The target is [ribosomal protein bS18]-alanine N-acetyltransferase from Streptococcus.

Target sequence: MMKGTIRKGSSQDAAAILAVMEDVYKASPWKLEQIEADLEQELTSYFLAVDGGQVLGFVAIQETLYEVEVLQIAVKRAFQGQGLAQQLLAQLPDQKEIFLEVRVSNQPAQGLYKKMHFEEIARRKNYYHDPIEDAVIMKRNPNER

Starting minibinder sequence: SSAKRAANLALAQRIILSLQAFKRGEITRDELIAQQAGFKAENPEHFLKVLERHGPRNLTREEFAELRRIFG

A model of the two together, with the target as the first chain:
Amino acid sequence: MMKGTIRKGSSQDAAAILAVMEDVYKASPWKLEQIEADLEQELTSYFLAVDGGQVLGFVAIQETLYEVEVLQIAVKRAFQGQGLAQQLLAQLPDQKEIFLEVRVSNQPAQGLYKKMHFEEIARRKNYYHDPIEDAVIMKRNPNER
Amino acid sequence: SSAKRAANLALAQRIILSLQAFKRGEITRDELIAQQAGFKAENPEHFLKVLERHGPRNLTREEFAELRRIFG
Repeated sequence: MMKGTIRKGSSQDAAAILAVMEDVYKASPWKLEQIEADLEQELTSYFLAVDGGQVLGFVAIQETLYEVEVLQIAVKRAFQGQGLAQQLLAQLPDQKEIFLEVRVSNQPAQGLYKKMHFEEIARRKNYYHDPIEDAVIMKRNPNER
Repeated sequence: SSAKRAANLALAQRIILSLQAFKRGEITRDELIAQQAGFKAENPEHFLKVLERHGPRNLTREEFAELRRIFG
């Protein structure tokens, strides 16, 4: 159960988004200036899970005219398992196909995505690094009920 | 200008969709390269900016390095 609200991110949130990445990954895959530039992109949107002024998690998406790609979703370790990722995914547009990728070993994330009506459609060998690992590509159809 | 900004956004969307289609297995490596070559021809400077920004999110390290070698 989420304790706060979901809101759209802006350029002022870049440091807070970085802090979530550093919490989850120990070494953020993105630098601050990359996150800042991403927040200014017309096709990219961030949605943030916020409680008491603190950003606990986020989802970054890239939305084109035809589809949505989930670029990243992360929730601070101390707040995982409380439905925040599900609430973040609930913000995504219902009228477009949505795609994501996930490490084959990440069973909890795959389980969540299946609950959110994503289905596996493909696999990519050696998509991830550190360590090298295959990805599962998943899709959610529009108007999933 | 408004028209120039709209054209750049439309080209960026096509570049990104092509990368994502390749990521999902919807097009082959050769089809990706052909499509990206066409986008570069439309606006080389803008193409390179978009590719540098969105390529790493959609491609393996090896795949992105190959596109950089071909188009960079």

Nothing here has been tested in an assay; all structures and effects on binding are a model's predictions.

In round 1, variant K23R, assessed against the target, gives a predicted loss in affinity relative to the starting design, the first incumbent. K23, in binder helix 1, forms salt bridges with target E69 and E101, lies against Y127 and makes a backbone hydrogen bond with R124. The variant cannot be placed reliably on the target. Arginine keeps the charge, so the site may also depend on the reach and compact tip of lysine.

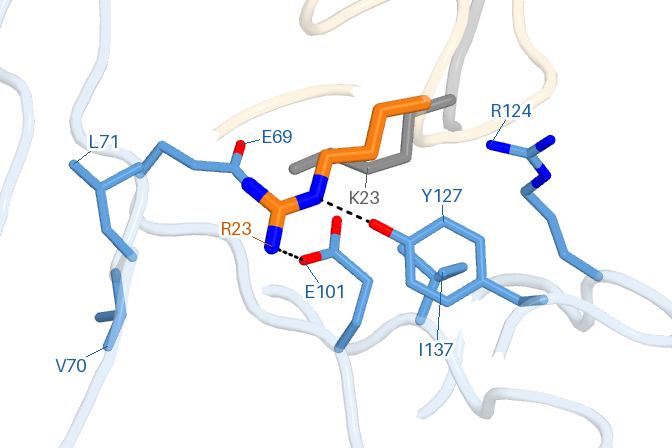
K23R near target E69, E101, R124 and Y127, with the old side chain gray, the new one orange and target residues blue. The close-ups each come from a single predicted structure, whose polar contacts are dashed; only those that persist from model to model count as bonds in the text.

Round 2 tests K23L, and the model's reading is a large loss in affinity. No dependable binding mode emerges. Leucine can mimic the hydrocarbon stem of lysine but cannot pair with target E69 or E101, which probably leaves both carboxylates beside a nonpolar group.

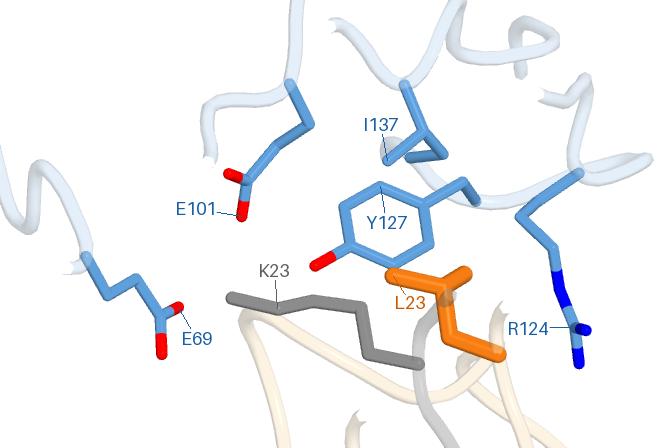
K23L beside target E69, E101 and Y127.

Owing to I16T in round 3, the modelled complex weakens. I16, in binder helix 1, rests against target Q62, whereas the position of the threonine variant is uncertain. Threonine is also β-branched but is smaller and more polar, suggesting that nonpolar bulk matters here.

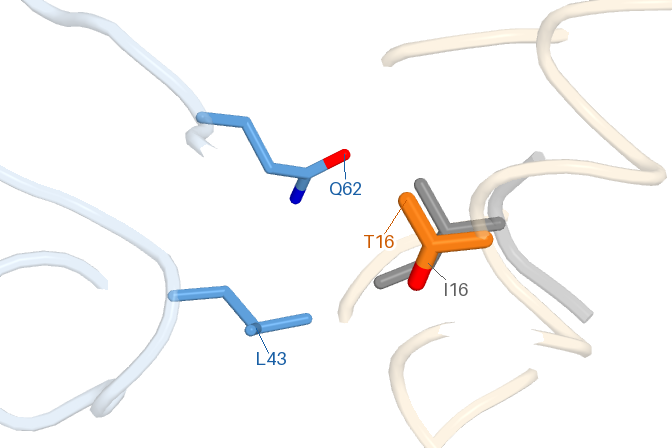
I16T with target L43 and Q62.

In round 4, the predicted affinity class for L17Q, R57I and N58F together is compromised. In the incumbent, L17 of helix 1 covers target T64, Y66 and E67. Binder R57, in helix 3, pairs with target D38, contacts W30 and L71, and makes a backbone hydrogen bond with Y127, while binder loop residue N58 only grazes the target. The variant has no well-defined placement. Losing a hydrophobic contact or a salt bridge could be costly, but the three effects cannot be separated.

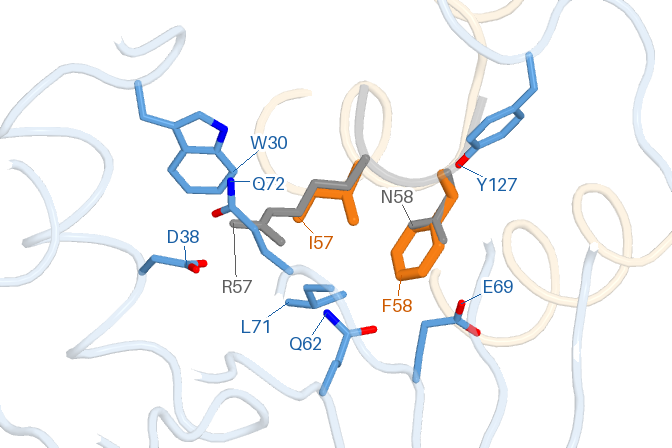
R57I and N58F among target W30, D38, Q62, L71 and Y127.

With K23V in place in round 5, the binder is predicted to hold the target far more loosely. The model does not settle on a complex. Valine is short and uncharged, so the likely cause is again the removal of the salt bridges to target E69 and E101.

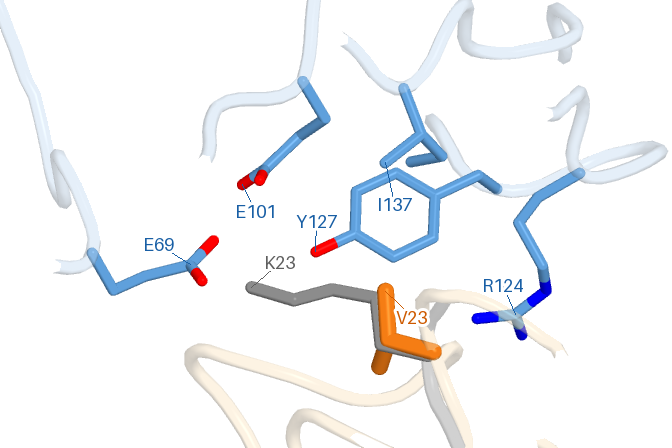
K23V laid onto the incumbent's pose, near target E69, E101 and Y127.

As for F22E, K23W and R57M in round 6, computed binding gets much worse. Binder F22, in helix 1, only brushes target R124, but K23 and R57 supply salt bridges that neither tryptophan nor methionine can form. The new contacts cannot be assigned. The result fits the sensitivity of position 23, although any of the three substitutions may contribute.

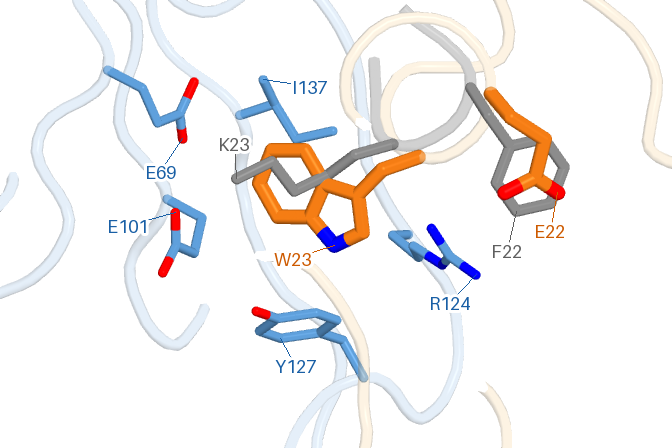
K23W and F22E near target E69, E101, R124 and Y127.

In round 7, variant Q20I, assessed against the target, shows a predicted loss in affinity. Q20, in binder helix 1, hydrogen-bonds to target Q62 and lies against E69. The variant yields no trustworthy pose. In this background, a branched side chain unable to hydrogen-bond may sit poorly between these polar groups.

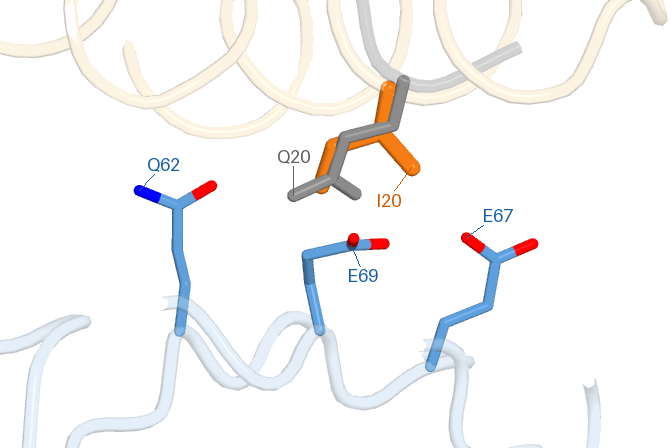
Q20I with target Q62, E67 and E69.

Round 8 tests R24N, which the model reads as a large loss in affinity. R24, in binder helix 1, forms salt bridges with target E67 and E69 and leans on F99. The variant's binding geometry is unresolved. Asparagine is neutral and much shorter, so it presumably replaces neither the ion pairs nor the contact with the aromatic ring.

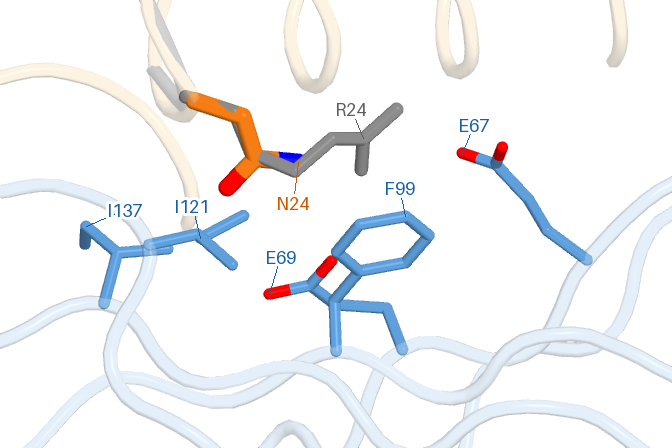
R24N superimposed on the incumbent's pose, with target E67, E69 and F99.

After I33V, A37E and P56R in round 9, the modelled complex stays about as strong as before. Binder positions 33 and 37 in helix 2 and 56 in helix 3 make no persistent target contact with either set of side chains, which may explain the tolerance. The salt bridge from binder R53 to target D38 disappears without evident net cost. The starting design remains the incumbent.

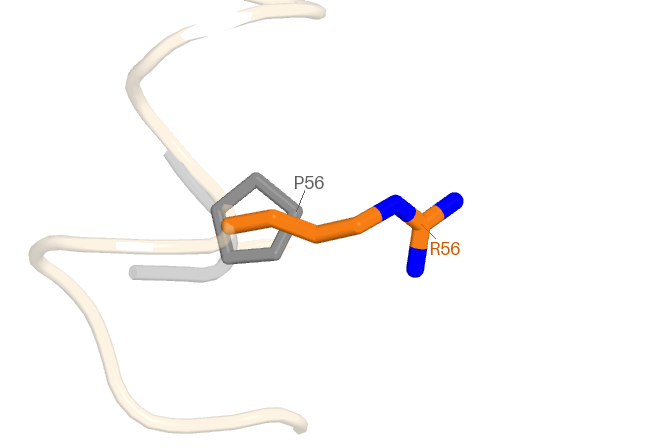
P56R, with no target residue close enough to be drawn.

With L59G in place in round 10, the binder is predicted to hold the target more tightly. This loop position only skims target Y127, whether leucine or glycine, and the changes occur elsewhere. Binder R57 gains hydrogen bonds to target Y46 and Q72, binder N58 gains one to target Q62, and binder R61 loses its contacts with target H129 and D130. Glycine permits more backbone conformations and may let its neighbours resettle in this background. L59G is carried forward.

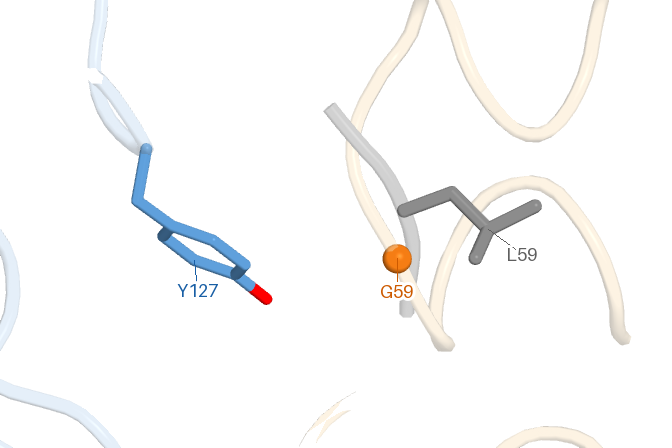
L59G beside target Y127.

As for R53H in round 11, computed binding gets better. In the incumbent, R53 of binder helix 3 lies against target A37 and Q41. Histidine keeps both contacts and adds packing and a hydrogen bond with target D38, although binder R57 loses its bond to target Q72. With the present neighbours, the compact ring appears to place a polar nitrogen well for the aspartate. R53H joins L59G in the incumbent.

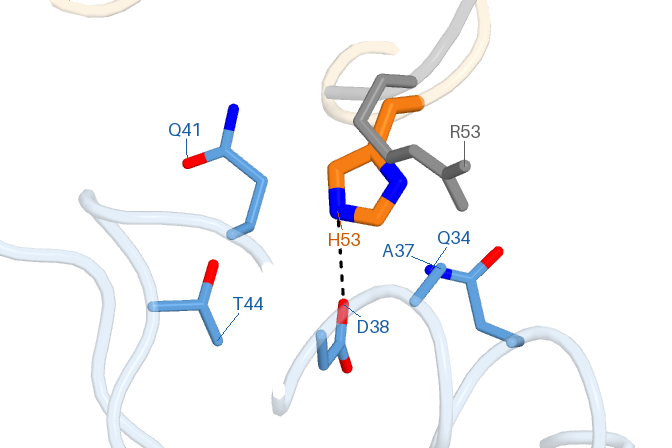
R53H facing target A37, D38 and Q41.

In round 12, variant Q20A, assessed against the target, gives a predicted loss in affinity. Binder Q20 rests on target E69, whereas alanine scarcely reaches E67 or E69. Binder N58 trades its hydrogen bond to target Q62 for a backbone one with Y127, and binder P56 and T60 lose their packing on target W30 and Y127, respectively. Reduced packing, both local and distant, may account for the loss in this background.

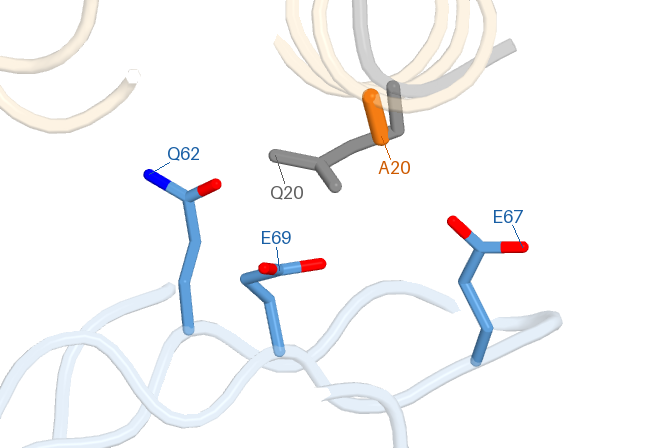
Q20A near target Q62, E67 and E69.

Round 13 tests H54D, and the model's reading is a loss in affinity. H54, in binder helix 3, lies against target Q41, while aspartate instead hydrogen-bonds to target Q62. Binder Q20 also gains a hydrogen bond to that residue and binder R24 a salt bridge to target E69, but binder H53 leaves target A37. These contacts do not readily explain the loss, and the incumbent stands.

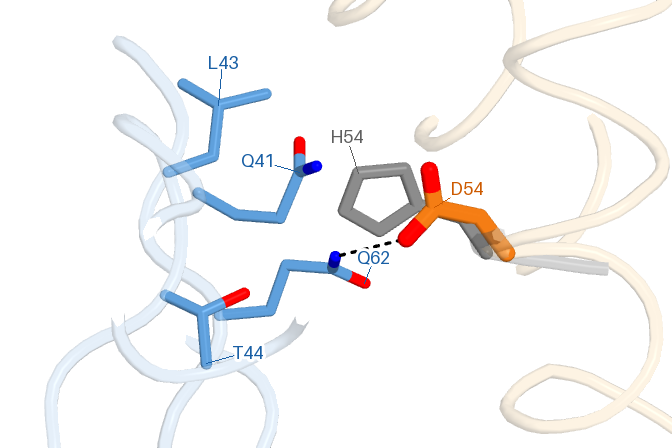
H54D among target Q41, L43, T44 and Q62.

Owing to Q20A, H53R and H54D together in round 14, the modelled complex strengthens. Binder A20 has little contact with the target, the restored R53 retains only the contact with target Q41, and binder D54 hydrogen-bonds to target Q62. Binder R24 gains a salt bridge to target E69, while binder P56 and N58 lose their contacts with target W30 and Q62.

Each of these residues is the less favored choice in an earlier single comparison, so the gain belongs to the combination. One possibility is that arginine offsets the adjacent aspartate's charge near an acidic target surface, while alanine leaves more room around target Q62. The incumbent now carries Q20A, H54D and L59G, with position 53 back to arginine.

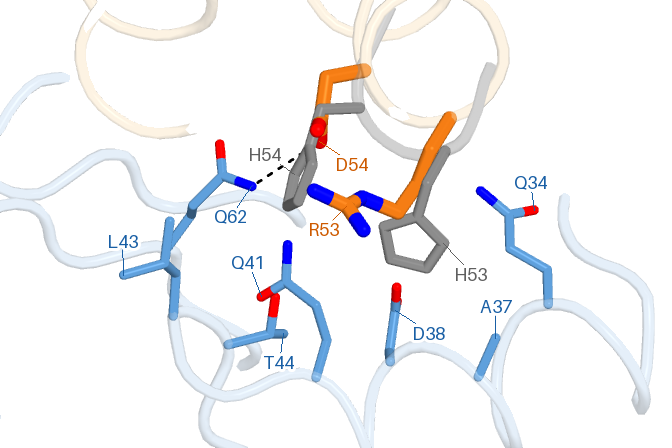
H53R and H54D with target A37, D38, Q41 and Q62.

In round 15, the predicted affinity class for L17F is severely compromised. Binder L17 fits against the target loop bearing T64, Y66 and E67, and the model finds no reliable arrangement for the variant. Because phenylalanine is also hydrophobic, the difficulty is probably the size and flat shape of its ring.

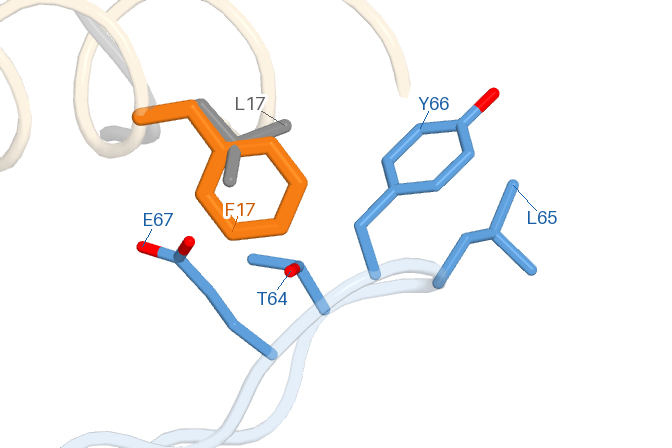
L17F overlaid on the incumbent's pose, beside target T64, L65, Y66 and E67.

With R53Y in place in round 16, the binder is predicted to hold the target far more loosely. Tyrosine keeps the contact with target Q41 and adds target A37, and binder P56, N58 and G59 also gain contacts. However, binder R24 loses its salt bridge to target E69, binder D54 its hydrogen bond to target Q62, and binder T60 its packing on target Y127. The new contacts apparently fail to compensate, and removing the positive charge beside D54 may add to the cost.

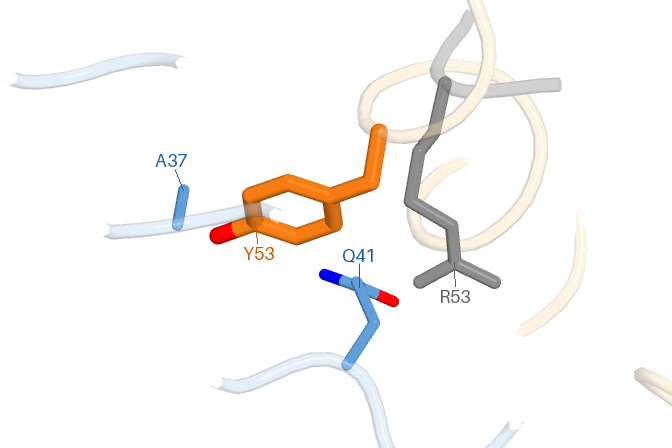
R53Y against target A37 and Q41.

As for D54N in round 17, computed binding gets much worse. Asparagine retains the hydrogen bond to target Q62, and the only contact lost is that of binder R61 with target H129. The contacts do not explain so large an effect. Since the two side chains are similar in size, the carboxylate itself may matter in this background.

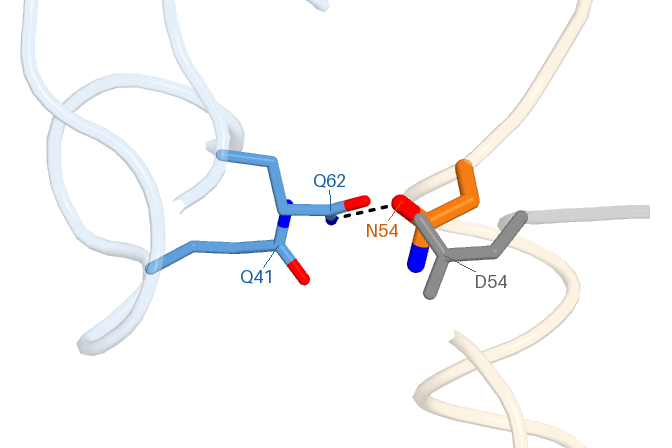
D54N with target Q41 and Q62.

In round 18, variant G59L, assessed against the target, shows essentially no change in predicted affinity. Glycine grazes target Y127, and the restored leucine makes no lasting contact. Binder R57 gains a backbone hydrogen bond with that tyrosine as binder T60 loses its packing there, changes that may cancel. The advantage of glycine in round 10 thus seems to depend on the surrounding sequence. The incumbent keeps G59.

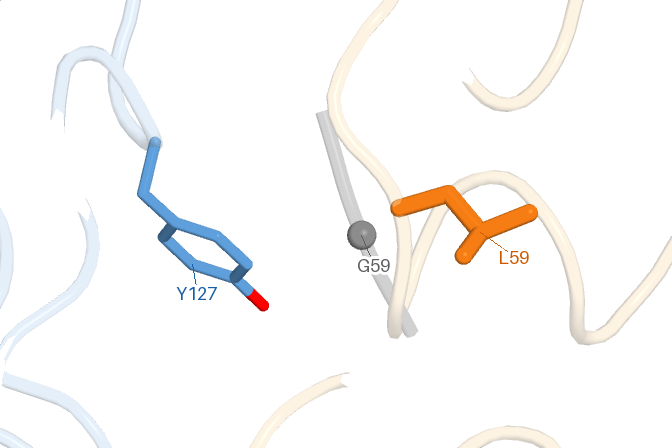
G59L next to target Y127.

The best design overall is that of round 14. It differs from the start by Q20A, H54D and L59G, has a confidently modelled interface and is predicted to bind far better.

Final sequence: SSAKRAANLALAQRIILSLAAFKRGEITRDELIAQQAGFKAENPEHFLKVLERDGPRNGTREEFAELRRIFG

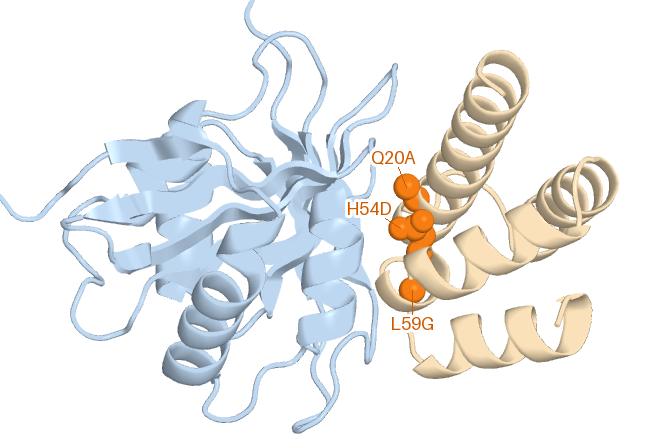
The whole final complex, with the target pale blue, the binder pale orange and the side chains that differ from the start as orange spheres.

The predictions favor a binder whose helix 1 presents long, positively charged side chains to the target's acidic patch: K23 for target E69 and E101, and R24 for target E67 and E69. They also favor closely fitted aliphatic residues, with binder I16 on target Q62 and binder L17 on the target's T64–E67 loop. Binder L9 and Q13 extend this face to target L43, and binder T60, R61 and E63 meet target Y127, H129 and R124, respectively, although none of these five is varied. Binder R57 pairs with target D38 and contacts L71, but its contribution is not isolated.

At binder positions 20, 53 and 54, the model prefers alanine, arginine and aspartate as a set, so these are best judged together. Glycine at 59 helps in one background and is dispensable in another. The changes to avoid are neutral residues or even arginine at 23, a short neutral residue at 24, a small polar one at 16, an aromatic ring at 17, isoleucine at 20 and, within the preferred set, tyrosine at 53 or asparagine at 54.